# Single changes to a minibinder against a Leeia DUF3261 protein

The starting design is a helical minibinder of 91 residues, modelled against a DUF3261 domain-containing protein from Leeia.

Target sequence: MRWCMMMMLTALLPACMSLPEHCSRLSISAHYCLSTQAGPAMDADGLTQVAHGDDRFQLLSRLQVSGPRMQLAGVSPLGQTLLKVDWDNGQLSVWQLDALKGKLPPALLPALMQLAFWPVEQVRRGLSDGVQLVEDAGGRRLMQDGQDVLRIQWQGSHPPYSRLRFELPAAGVIVDTRQLEEGNGP

Starting design: MDEQERKLRKLLFRYLDELVEDMTIEELKEEVYEIMKYSEDLDPVLQRLFFYLISGNFEKAKEEAEKFDEDDRELYMRLVELFREKEERER

The two are predicted to dock like this:
Amino acid sequence: MRWCMMMMLTALLPACMSLPEHCSRLSISAHYCLSTQAGPAMDADGLTQVAHGDDRFQLLSRLQVSGPRMQLAGVSPLGQTLLKVDWDNGQLSVWQLDALKGKLPPALLPALMQLAFWPVEQVRRGLSDGVQLVEDAGGRRLMQDGQDVLRIQWQGSHPPYSRLRFELPAAGVIVDTRQLEEGNGP
Amino acid sequence: MDEQERKLRKLLFRYLDELVEDMTIEELKEEVYEIMKYSEDLDPVLQRLFFYLISGNFEKAKEEAEKFDEDDRELYMRLVELFREKEERER
Repeated sequence: MRWCMMMMLTALLPACMSLPEHCSRLSISAHYCLSTQAGPAMDADGLTQVAHGDDRFQLLSRLQVSGPRMQLAGVSPLGQTLLKVDWDNGQLSVWQLDALKGKLPPALLPALMQLAFWPVEQVRRGLSDGVQLVEDAGGRRLMQDGQDVLRIQWQGSHPPYSRLRFELPAAGVIVDTRQLEEGNGP
Repeated sequence: MDEQERKLRKLLFRYLDELVEDMTIEELKEEVYEIMKYSEDLDPVLQRLFFYLISGNFEKAKEEAEKFDEDDRELYMRLVELFREKEERER
């Protein structure tokens, strides 16, 4: 039996290089690491679609930002919690339903929230070298070597915006969120 | 974090129709299947409810939904009705 050769192939994979837990790849050469700086205060509920290749899922999401702390939760249309994120004082805590593991990197959604909502100066500090950020009235673009790394499109003039779309071309990922209006209480 | 989840579950009842508007009945059944397959410690009542939803046994699905407490009961009763409506419409 000569099965020992199969173990050597895993050691040669280029994907063995890992990032810190609070960092997320945006492309093969670009990443973002979560900022510990305060973001704009918000409570935002949204209808979110995530697409990756042929896989897609919907969730009702809730984002709370209070100073430097960010909490993100999502539930499926079936009432099951899909993810919980707590970013507090440099500590990232993520829980995901096992069906999402391998489909959604744990730091990606919180990274996209900061990339869309935090001030440009804060976001730039979290980007890997060589990534350029351009902002206009309709969104932000991250570029490296003339290629789009991330496109963010929004409707509205300030966070949390009424509609958001994130496109990561390298990963083939699209995240589309429509912010919900809180019902007036009684 | 439990507070955020609780708030989302209350909002889910209000927005359920819109959340699934663009989903077909087959896509909904696939999501039920994925949750059943990958969830650990799924509530047995919910597991039976989901099984009946996939199989189209909406009478038994309704019986399981009625076993939840008030807030979850309203949510799951609406979910059963949505599955019935979509299956009928997409027949």

Binder helix 1 lies across the target's strands, while helices 2, 3 and 5 gather around the target loop from P77 to T81. All structures and outcomes here are computed, and no affinity has been measured. Each round makes one change to the parent sequence, the best design so far, and is compared with it.

## Round 1: S39G

Binder S39, in the loop after helix 2, only grazes target L97. With glycine there, computed binding goes down sharply.

G39 has no lasting target contact, and binder R14 gains a salt bridge to target E181. The contacts do not explain so large a loss, though glycine may make the loop too flexible.

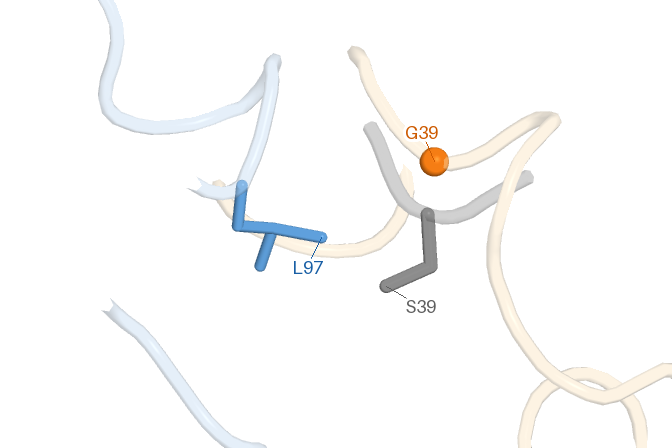
S39G beside target L97, with the old side chain in gray, the new one in orange and target residues in blue. These views use one predicted model apiece and draw its polar contacts as dashes; the discussion ignores those that don't recur across predictions.

## Round 2: E31K

In helix 2, binder E31 rests against target L78. Reversing its charge is predicted to weaken binding.

K31 only brushes target L78 and R56. A positive side chain probably suits the neighborhood of that arginine less well than a negative one.

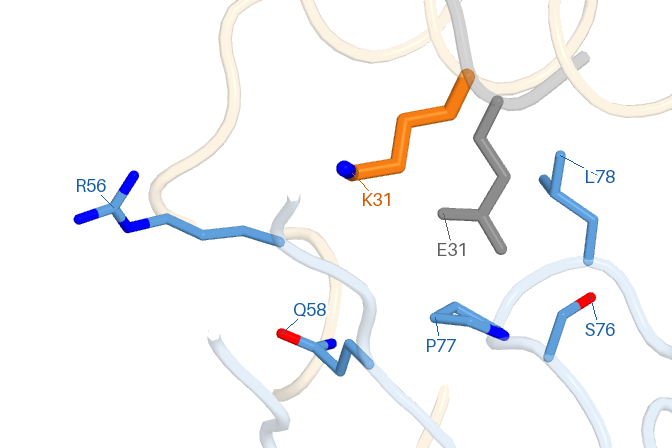
E31K with target R56, Q58 and L78.

## Round 3: L8Q

Binder L8, in helix 1, nestles among target L60, S61, R62, A73, G74 and V75. The modelled interface deteriorates severely with glutamine in its place.

The complex has no reliable predicted arrangement, so new contacts cannot be read. Likely, this largely nonpolar patch needs a hydrophobic anchor and leaves a buried amide short of hydrogen-bond partners.

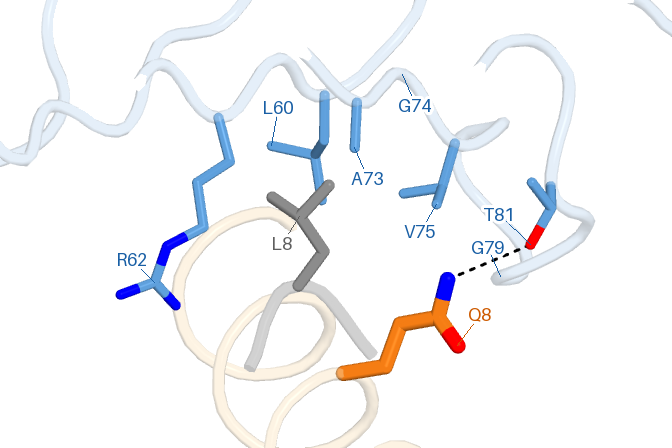
L8Q among target L60, R62, A73, G74 and V75.

## Round 4: E5Y

Binder E5, in helix 1, lies against target T81 and K84, hydrogen-bonding to the first and forming a salt bridge with the second. Tyrosine is predicted to weaken binding greatly.

The binder's placement on the target becomes uncertain. Tyrosine cannot form the salt bridge, and its ring may be too bulky here.

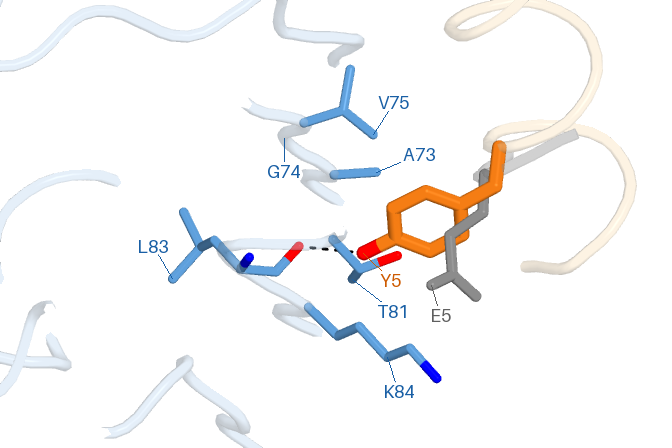
E5Y near target T81 and K84.

## Round 5: R9Q

From helix 1, binder R9 hydrogen-bonds to the backbone of target G79. Computed binding goes down with glutamine.

Q9 keeps that bond, and binder D2 gains a salt bridge to target K84, so the contacts leave the loss unexplained. Arginine's charge or reach may matter.

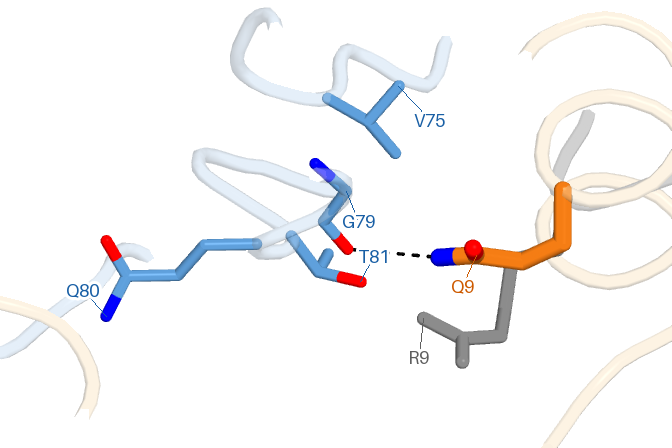
R9Q with target G79, Q80 and T81.

## Round 6: Y15F

Binder Y15, in helix 1, leans on target L180. When its hydroxyl is removed, the modelled interface deteriorates.

F15 still meets L180, and no lost contact accounts for the result. Perhaps the hydroxyl suits a partly solvent-exposed site.

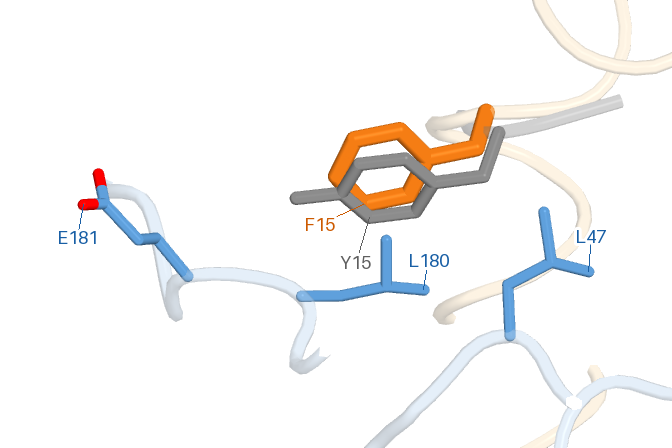
Y15F with target L47, L180 and E181.

## Round 7: L75M

In helix 5, binder L75 makes only glancing contact with target G79. Methionine leaves computed binding about the same.

M75 sits more closely against G79, but touching a glycine probably adds little. The parent sequence keeps L75.

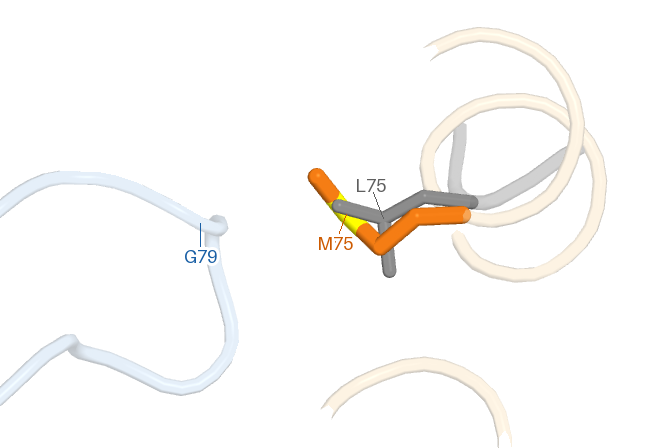
L75M beside target G79.

## Round 8: L11K

Binder L11, in helix 1, lies against target D45. Lysine here is predicted to strengthen binding.

K11 keeps the contact and adds a salt bridge to D45. The likely gain comes from giving an acidic residue a charged partner in place of a greasy neighbor. L11K enters the parent sequence.

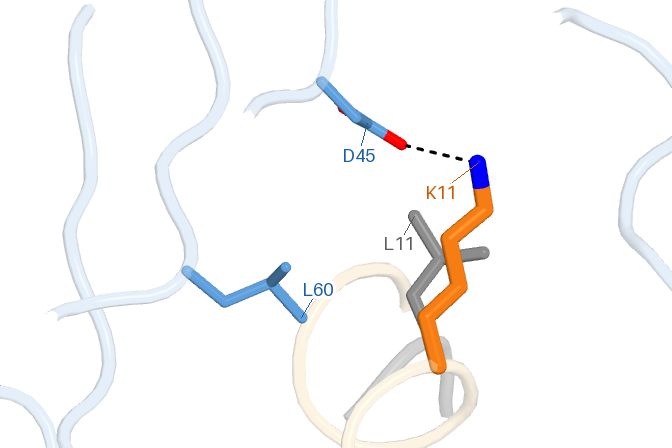
L11K with target D45 and L60.

## Round 9: R14T

Binder R14, in helix 1, has no persistent target contact. With threonine, the modelled interface holds roughly level.

T14 makes no lasting contact either, suggesting that the arginine contributes little. The parent sequence keeps R14.

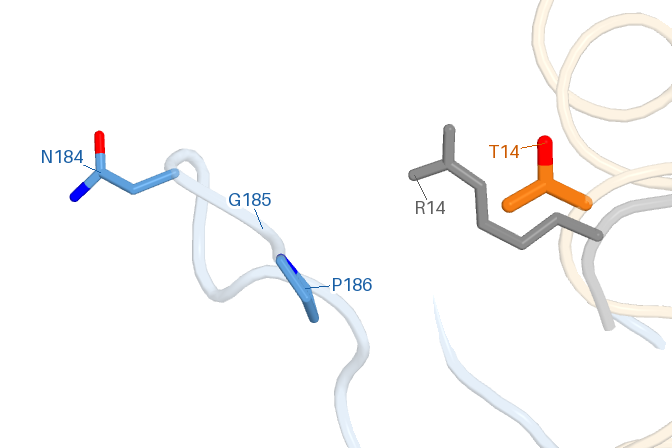
R14T with target N184, G185 and P186.

## Round 10: L16E

Binder L16, in helix 1, presses on target P77. Computed binding goes down when it becomes glutamate.

E16 scarcely reaches P77, and binder Y76 loses its hydrogen bond to the backbone of target L78. New contacts, a salt bridge from binder K11 to target E182 and binder F50 against target Q80, do not compensate. A carboxylate is probably poor cover for the nonpolar proline ring.

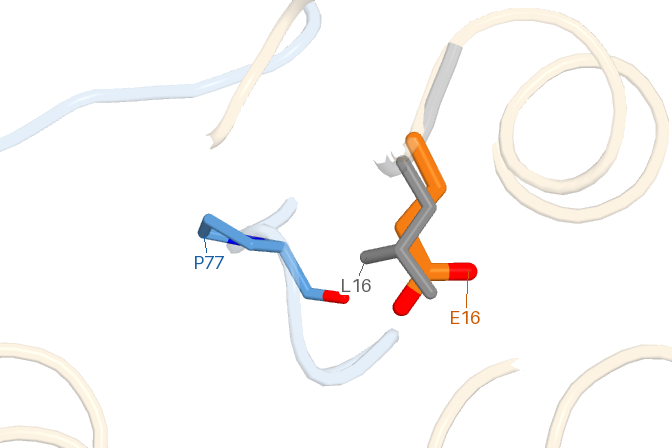
L16E beside target P77.

## Round 11: R14L

Binder R14, which has no stable partner on the target, now becomes leucine. Predicted binding is essentially unchanged.

L14 finds no partner either. Charged, polar and hydrophobic residues fare alike here, probably because the position lies outside the working interface. R14 stays.

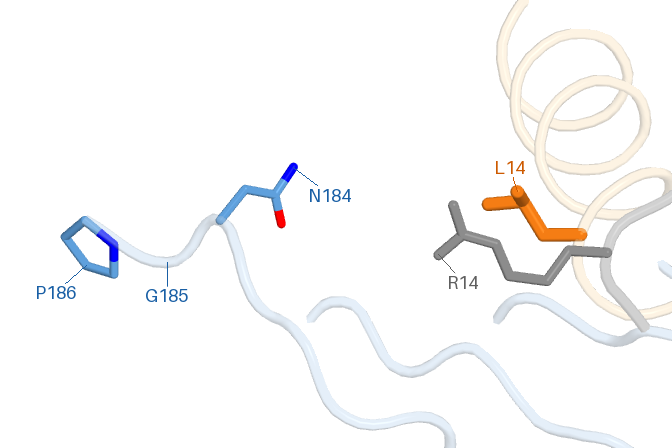
R14L with target N184, G185 and P186.

## Round 12: E34Y

In the parent sequence, binder E34 in helix 2 touches target A99. Tyrosine makes no clear difference to computed binding.

Y34 has no lasting target contact, while binder L46 gains one with target Q80. The A99 contact seems dispensable, and the change is not kept.

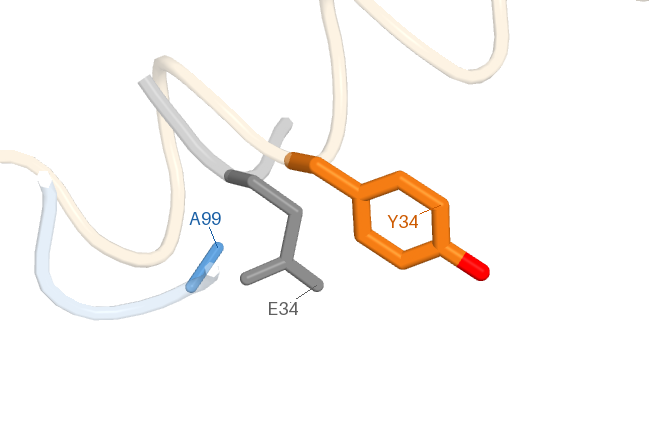
E34Y near target A99.

## Round 13: Y38H

Binder Y38, in helix 2, lies along target L97, D98 and A99. The modelled interface is about as good with histidine.

H38 loses L97 but retains D98 and A99, so a smaller ring appears sufficient. The parent sequence keeps Y38.

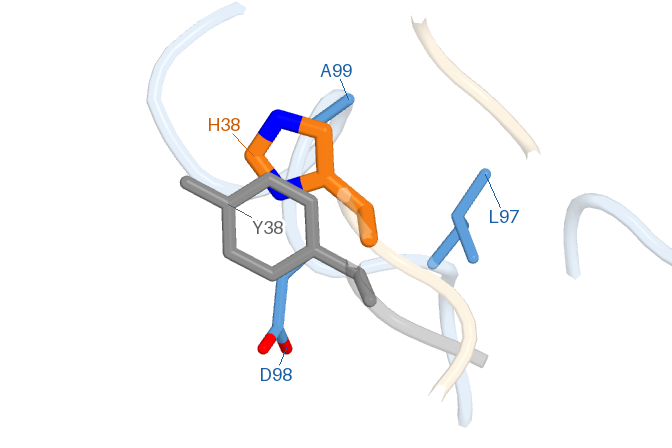
Y38H with target L97, D98 and A99.

## Round 14: F83L

From helix 5, binder F83 contacts target L78. Exchanging it for leucine is predicted to weaken binding.

L83 no longer holds any target contact. Binder L19, V20 and M23 also lose contact with target L59, P77 and Q58, respectively, although binder L46 and F50 pick up target Q80. The large ring probably both reaches L78 and supports the surrounding packing.

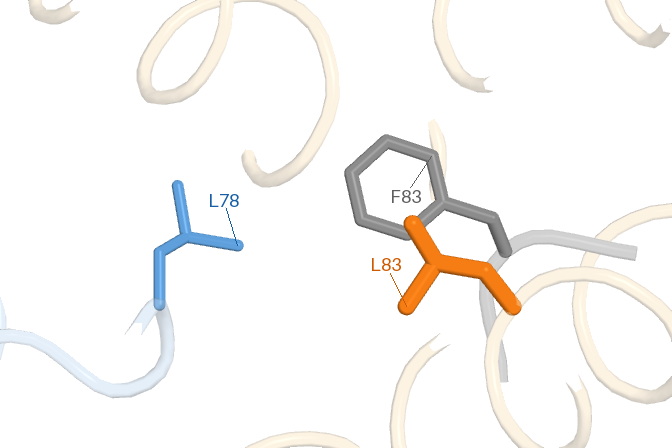
F83L near target L78.

## Round 15: F50V

Binder F50, in helix 3, also sits against target L78. With valine, computed binding goes up.

V50 still touches L78. Binder L19 gains a backbone hydrogen bond to target Q58, while binder E31 bonds to the Q58 backbone and meets target F57. Binder E31 and L79 leave target L78, and binder K11 loses its packing against target D45 but keeps the salt bridge. The smaller side chain may let the binder settle closer to the strand carrying Q58. F50V is kept.

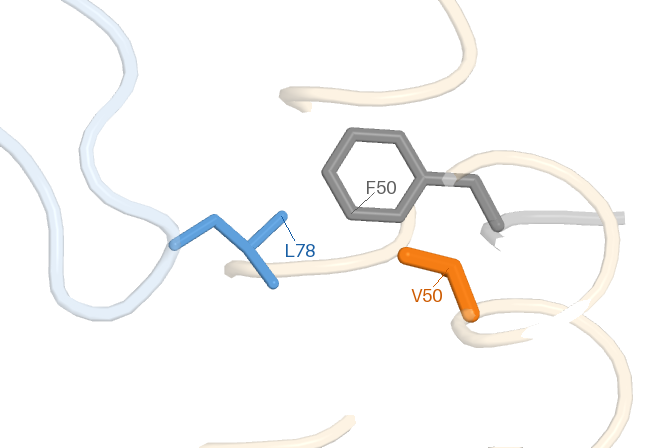
F50V beside target L78.

## The resulting design

The best design carries L11K and F50V. Its interface is confidently modelled, and its predicted binding is far stronger than that of the starting design.

Final sequence: MDEQERKLRKKLFRYLDELVEDMTIEELKEEVYEIMKYSEDLDPVLQRLVFYLISGNFEKAKEEAEKFDEDDRELYMRLVELFREKEERER

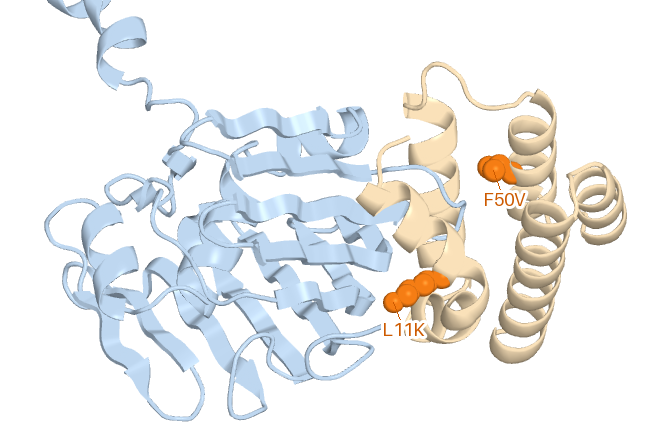
The whole final complex, with the target in pale blue, the binder in pale orange and the changed side chains, K11 and V50, as orange spheres.

## What this target wants from a binder

The predictions favor a helix anchored on the target's strands by hydrophobic L8, with an acid at binder position 5 for target T81 and K84, and lysine at 11 for target D45. They also prefer binder R9 to glutamine and Y15 to phenylalanine, for less clear reasons.

Around the target loop, they favor nonpolar cover of well-matched size: binder L16 on target P77, and both the large F83 and the small V50 on target L78. Binder positions 14, 34, 38 and 75 tolerate the replacements tried, without predicted gain.

The models argue against glutamine at binder position 8, tyrosine at 5, glutamate at 16, leucine at 83, lysine at 31 near target R56, and glycine at loop position 39.